# Design review: a minibinder against a Leptospira phage protein

The target is a phage protein from Leptospira, and the sequence used here may be a single domain of it.

Target sequence: MIIKVIKPVYDRYNEIIPNQTTTIEVDAIRVTSSTQIKKSPEGEPQYTSVKIIFPAGSNVQSRDKIKWEGRDLSIIDFYSAKDALENEEYIRVFA

The site lies almost entirely on strands. It mixes lysines and arginines with isoleucines and aromatic side chains, and includes a small acidic patch. The binder is a helical minibinder of 79 residues.

Starting design: SNEVRRQERQIMRMAQALLRLLRAARRRARDEAIRDMIQKMIDTAEDTVTLLESGALLPAMLGHTMRRLRHFRRIVSAL

Modelled complex:
């Protein structure tokens, strides 16, 4: 299933340029409507709307946003699952 | 292959049994840090079930996946 991922744009000093983004399409293994409470990166509990599992190596990072049902959702919980050799197995996102 | 399918069934049974233990442990736990640790194990065990149901758990990952679930079982059994 194709998911639109909204990525920040960086300047030559590797800093985020305010209000500039690019949108890419990423193929997801599974997308599920999911209402859970997860702690944001700042530590605040927030309700999630969707759980997405992406293949290993997908171009998705914790600062990205997800287009979901006409909304741009912040990623609340980001998990890169690693094997014993530290190779990525999959990425799971709650947003 | 028959061996891969056998391993997948074994992992599915283990993940489902483990989820029951983890959910029961989360209900009993009062410490926020312990509840968060259990929830992370629940999330990962649920990912395993999803990957198996989707046919997306790579055969090369089956051994590591079973070891991870067994590790979670050891942790929850010690709580």

At the start, binder helix 2 runs across target K39, K38, F94, K51, R92, Y90, I53, R30 and I29, while helix 3 meets target K82, D83, A84 and E89. All structures and binding effects here are computed estimates that still need experimental confirmation. Each round makes one or more substitutions in the best design so far, called the incumbent.

## Round 1: L51F

Following L51F, the binder is predicted to bind far less tightly than the starting design, which remains the incumbent. Binder L51, on helix 2, rests against target I29 and Y90. With phenylalanine there, no reliable bound arrangement emerges. Both side chains are hydrophobic, so the ring's bulk or shape is the likely problem.

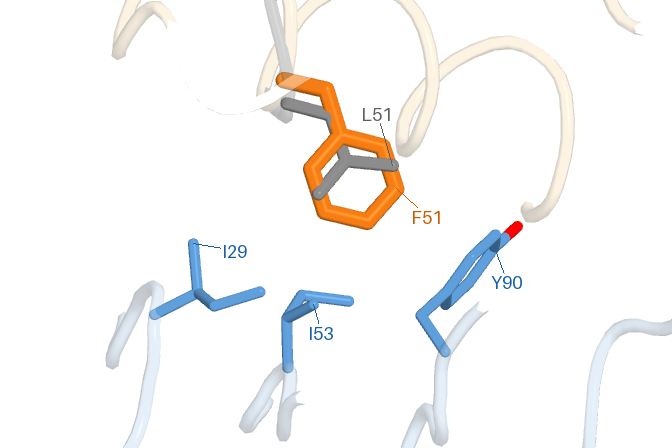
L51F, with the old side chain in gray, the new one in orange and target I29, I53 and Y90 in blue. In every panel, a dashed line is a polar contact in that particular model; only those that persist from model to model count as bonds in the text.

## Round 2: E53R

With E53R, the binder underperforms the incumbent in predicted binding, and the substitution is dropped. Binder E53, on helix 2, only grazes target R30, and arginine finds no lasting contact. Even so light a contact may be sensitive to charge, since the change puts two positive side chains in the same neighbourhood.

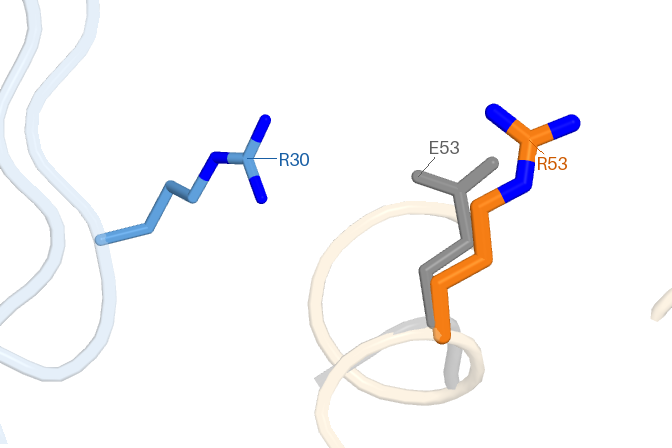
E53R beside target R30.

## Round 3: D43N

D43N versus the incumbent gives a large predicted advantage to the incumbent. Binder D43, on helix 2, forms a salt bridge with target K38 and lies against F94. Asparagine keeps the F94 contact but loses the bridge, and binder D36 also loses its bridge to target K39. The two side chains are nearly the same size, which points to charge as the cause.

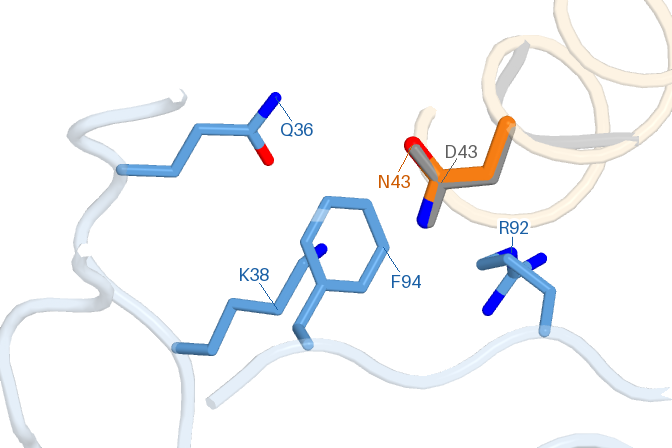
D43N with target Q36, K38, R92 and F94.

## Round 4: E32Y

Following E32Y, the binder is expected to bind about as tightly as the incumbent, and E32 stays. This helix 2 position trades a salt bridge with target K39 for packing against the same lysine. Binder D36 also loses its bridge to K39, and binder R68 its hydrogen bond to the backbone of target K82. Either these links add little or the tyrosine compensates.

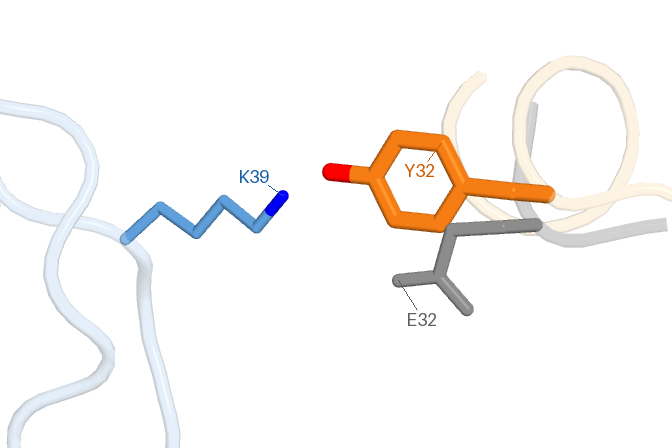
E32Y next to target K39.

## Round 5: L51R

Assessed for predicted binding, L51R falls far short of the incumbent and is discarded. Leucine's contacts with target I29 and Y90 give way to a complex that cannot be modelled with confidence. Arginine is long and charged, and alongside the phenylalanine result this suggests a need for a nonpolar side chain of moderate size.

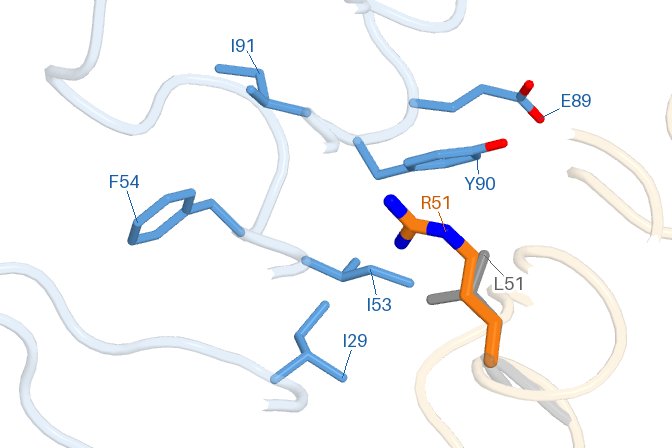
L51R laid onto the earlier design's pose, among target residues including I29, I53, E89 and Y90.

## Round 6: D47Q

Between D47Q and the incumbent, predicted binding strongly favors the incumbent. Binder D47, on helix 2, forms salt bridges with target K51 and R92, hydrogen-bonds to Y90, and packs against I53, Y90 and R92. The glutamine variant has no dependable placement on the target. Removing the charge while lengthening the side chain probably upsets this whole network.

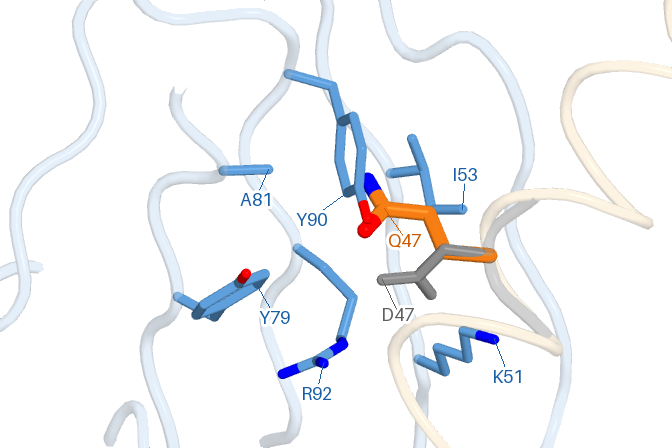
D47Q laid onto the earlier design's pose, with target K51, I53, Y79, A81, Y90 and R92.

## Round 7: E46R

Following E46R, modelled binding is far weaker than the incumbent's, so E46 is retained. On helix 2, this glutamate makes only marginal contact with target K51. Arginine puts a positive charge close to that lysine. Repulsion is a plausible cause, especially as the same lysine pairs with binder D47.

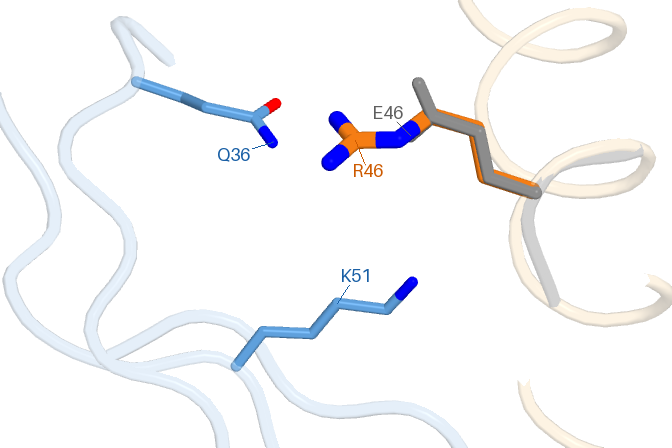
E46R near target Q36 and K51.

## Round 8: M61S

With M61S, the binder outperforms the incumbent in predicted binding and takes its place. Binder M61, on helix 3, lies against target D83 and E89, whereas serine hydrogen-bonds to E89. A small hydroxyl group seems a better partner for this acidic patch than a long nonpolar chain.

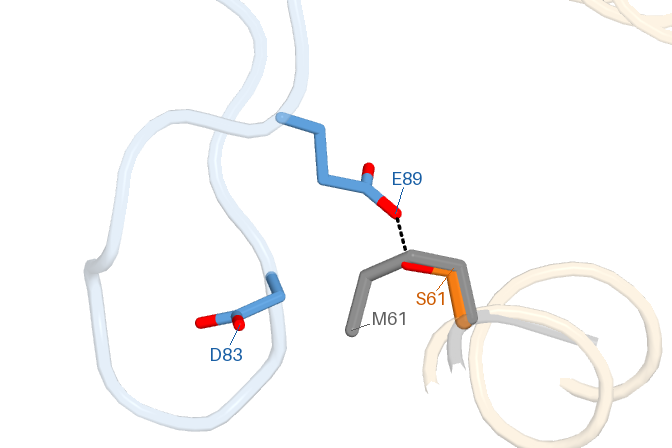
M61S facing target D83 and E89.

## Round 9: S54E

S54E versus the incumbent gives the predicted advantage to the variant, so the new incumbent carries both M61S and S54E. Binder S54, on helix 2, scarcely reaches target I29 and R30. Glutamate packs against both and forms a salt bridge with R30. Its added reach and its negative charge may each contribute.

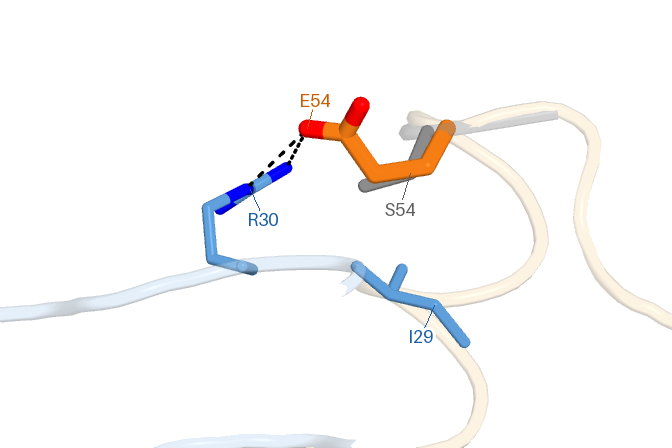
S54E with target I29 and R30.

## Round 10: E46P

Following E46P, the binder is predicted to bind much less tightly, and the incumbent stands. Binder E46 only brushes target K51, yet the proline variant yields no trustworthy complex. Proline lacks the backbone NH needed for helical hydrogen bonding, so it probably distorts helix 2 immediately beside binder D47.

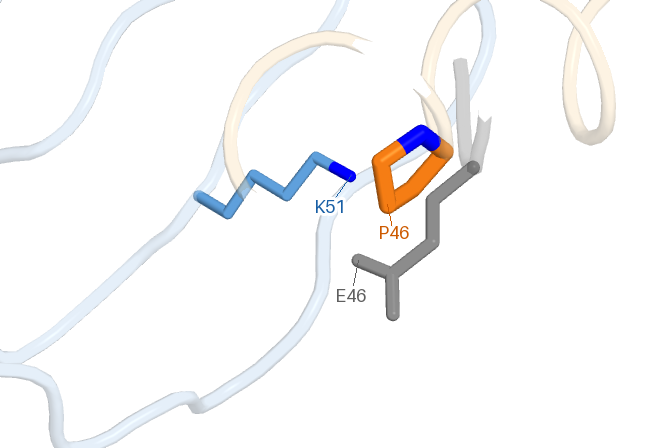
E46P laid onto the earlier design's pose, near target K51.

## Round 11: A33G

On assessment, A33G performs much like the incumbent in predicted binding and is not adopted. Neither alanine nor glycine at this helix 2 position holds a contact with the target. Glycine tends to loosen helices, but no such cost is apparent here.

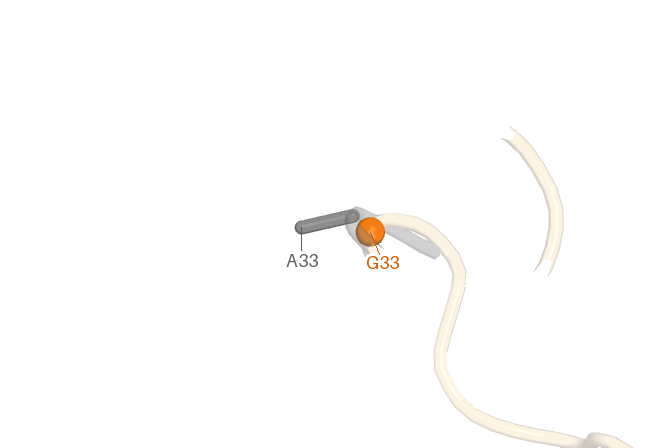
A33G, with no target residue close enough to draw.

## Round 12: E54A, R67Y and R68I

Comparing E54A, R67Y and R68I together with the incumbent, the predicted advantage goes to the incumbent. Binder A54 loses glutamate's packing and salt bridge, keeping only a faint touch on target R30. Binder E53, which by now also bridges to R30, loses that link too.

On helix 3, binder position 67 has no stable target contact before or after, and I68 gives up arginine's salt bridge with target E89. The losses around R30 are a plausible cause, but the substitutions are not tested separately.

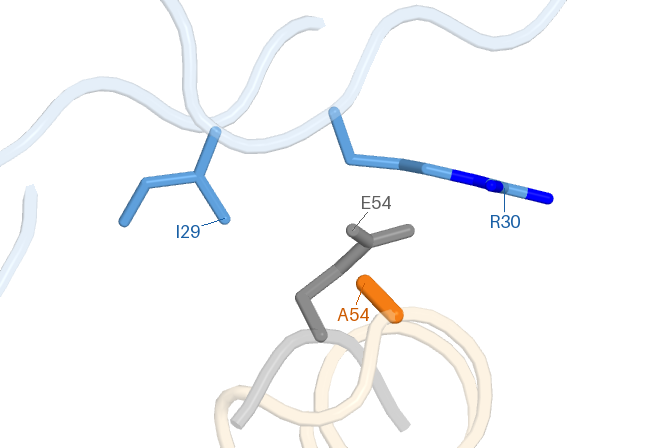
E54A beside target I29 and R30.

## Round 13: K40E

Following K40E, expected binding is about level with the incumbent's, and K40 stays. Binder K40, on helix 2, has no persistent partner on the target, while glutamate forms a salt bridge with target R92. The new bridge brings no evident gain, perhaps because R92 already pairs with binder D47.

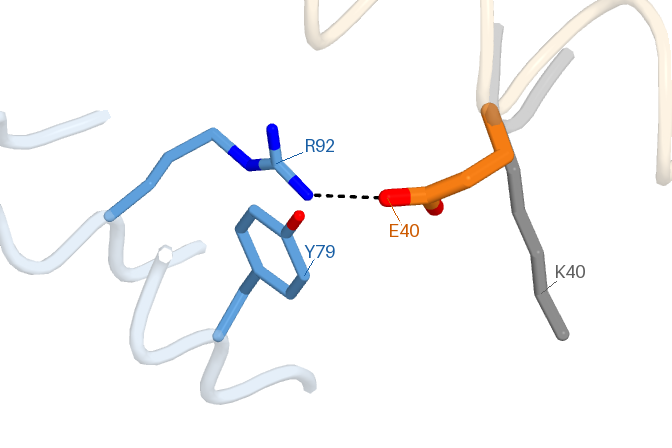
K40E with target Y79 and R92.

## Round 14: D43L

With D43L, the binder is computed to underperform the incumbent, which is kept. Leucine leans on target R92 in place of aspartate's bridge to K38 and contact with F94. Binder D36 loses its bridge to target K39, and binder D47 its packing against target I53 and R92. As with asparagine, a neutral side chain appears unable to replace the acid.

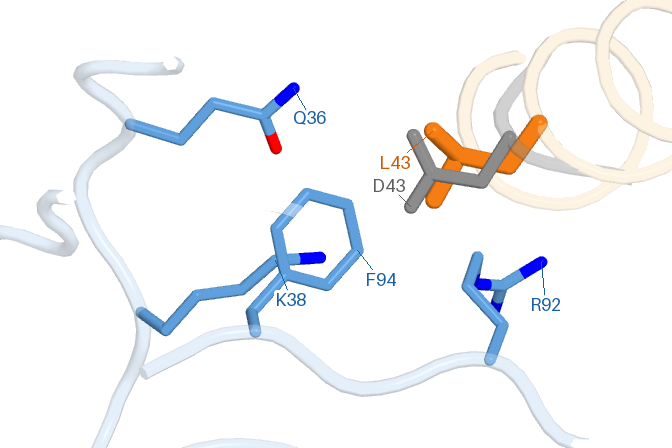
D43L among target Q36, K38, R92 and F94.

## Round 15: E32A

E32A versus the incumbent is roughly a tie in predicted binding, so nothing is carried forward. Alanine removes the salt bridge with target K39 and supplies no contact in its place. Together with the tyrosine result, this suggests that the bridge from binder E32 is dispensable.

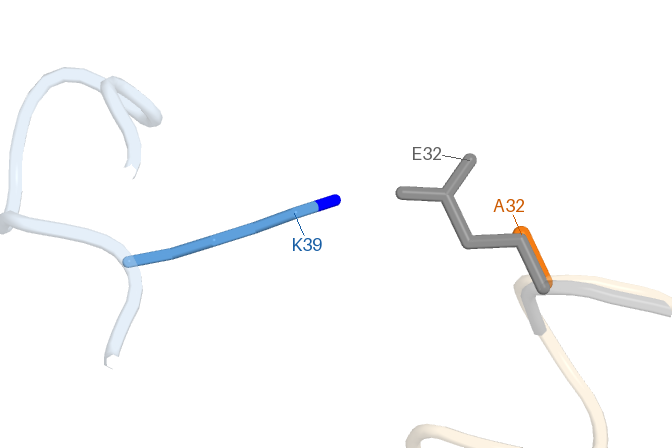
E32A near target K39.

## Round 16: E54R

Following E54R, the binder is predicted to bind less tightly than the incumbent, and E54 remains. Arginine still packs against target I29 and adds a hydrogen bond to its backbone. However, the salt bridge with target R30 disappears, as does the one from binder D36 to target K39. Reach alone seems insufficient, since glutamate is the only acid tried here and also fares best.

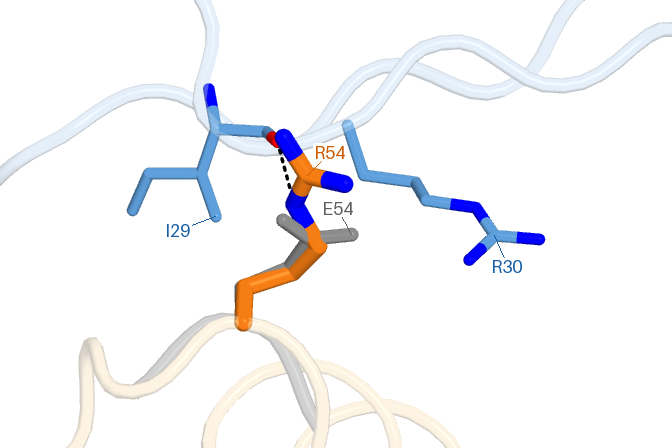
E54R alongside target I29 and R30.

## Round 17: D43N

Assessed again, now with M61S and S54E present, D43N underperforms the incumbent in predicted binding and is set aside. As in round 3, asparagine keeps the contact with target F94 and loses the bridge to K38, while binder D36 loses its bridge to target K39. The penalty is less severe this time, but the preference for an acid appears to hold.

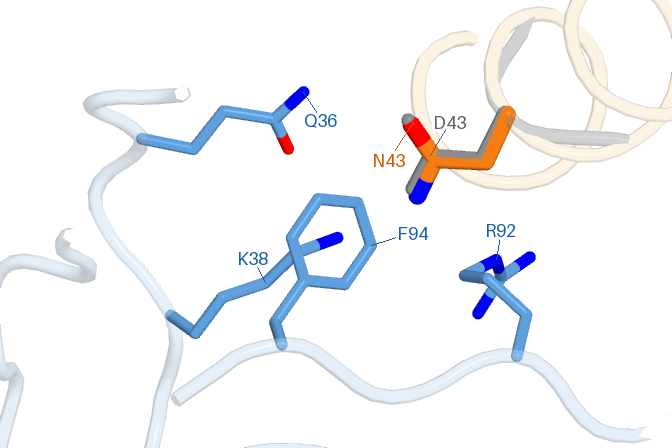
D43N shown with target Q36, K38, R92 and F94.

## Round 18: E32S

E32S against the incumbent gives neither a clear predicted advantage, and the incumbent continues. Serine gives up the salt bridge with target K39 and makes no sustained contact. Aromatic, small nonpolar and small polar replacements all leave the outcome about the same, so binder position 32 looks permissive.

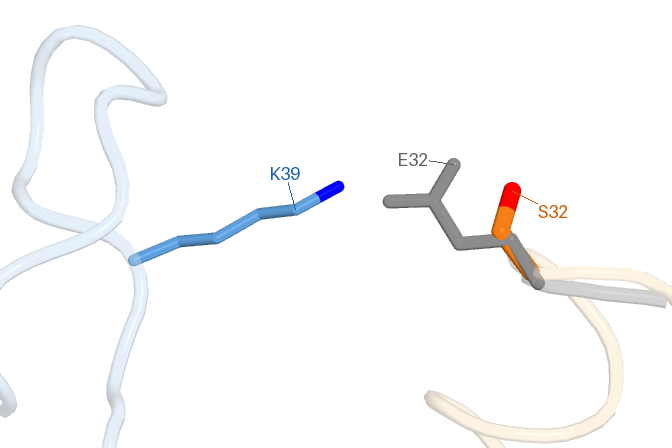
E32S with target K39.

## Round 19: T44K, L58K and R68E

Following T44K, L58K and R68E, the binder is predicted to bind more tightly, and all three substitutions enter the incumbent. On helix 2, binder T44 only skims target Y79, Y90 and R92, whereas K44 packs against both tyrosines. Lysine's long aliphatic stem is well suited to lying along aromatic rings.

Binder position 58, in a loop, has no settled target contact as either residue. Binder E68 loses arginine's bridge to target E89, and binder D47 stops packing against target R92 while keeping that salt bridge. The tyrosine contacts could explain the gain, but no variant isolates any of these substitutions.

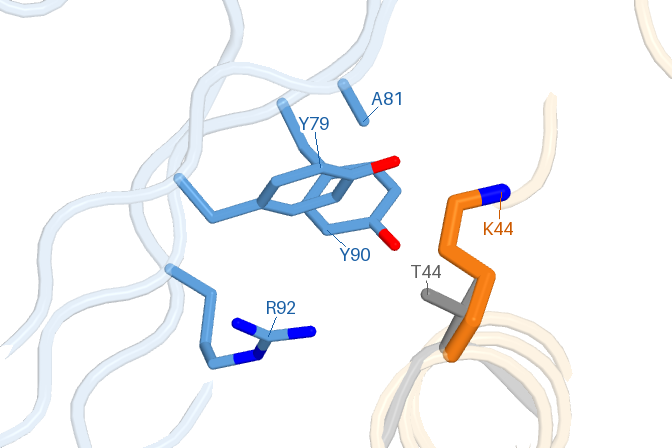
T44K with target Y79, A81, Y90 and R92.

## The final design

The best design overall is the round 19 variant, which carries T44K, S54E, L58K, M61S and R68E. Its predicted binding is far better than that of the starting design, and its interface is modelled with confidence.

Final design: SNEVRRQERQIMRMAQALLRLLRAARRRARDEAIRDMIQKMIDKAEDTVTLLEEGALKPASLGHTMRELRHFRRIVSAL

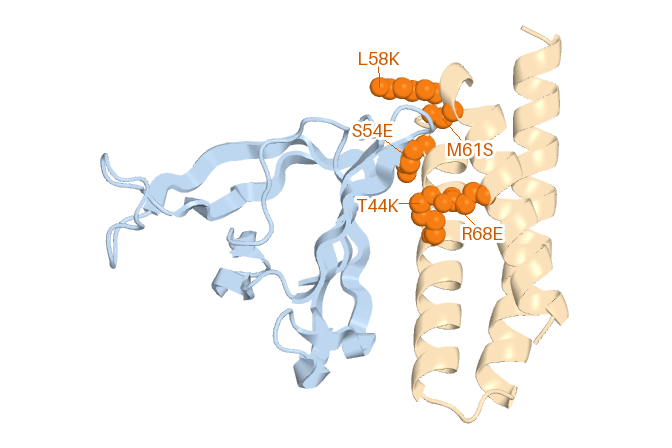
The whole final complex, with the target in pale blue, the binder in pale orange and the side chains that differ from the start as orange spheres.

## What this target wants from a binder

The predictions favor a helix that lays acidic side chains along the target's basic residues. Binder D47 pairs with target K51 and R92 and hydrogen-bonds to Y90, binder D43 pairs with target K38, and binder E53 and E54 pair with target R30. Binder D36 bridges to target K39, though it is never substituted. Some salt bridges seem to matter little, as removing the one at binder position 32 or adding one at 40 leaves predicted binding about the same.

Among these charges, the predictions favor well-fitted packing. Leucine at binder position 51 suits target I29 and Y90, and lysine at 44 lies against target Y79 and Y90, though its support comes only from a combined change. Binder T50, A56 and H64 add packing whose value is untested. On helix 3, a small hydrogen-bonding serine at position 61 is preferred to methionine opposite target E89.

The predictions disfavor neutral replacements for binder D43 or D47, a bulky ring or a long positive side chain at 51, and proline at 46 within helix 2. They also disfavor arginine at binder positions 46, 53 and 54, where the facing target surface is already positive.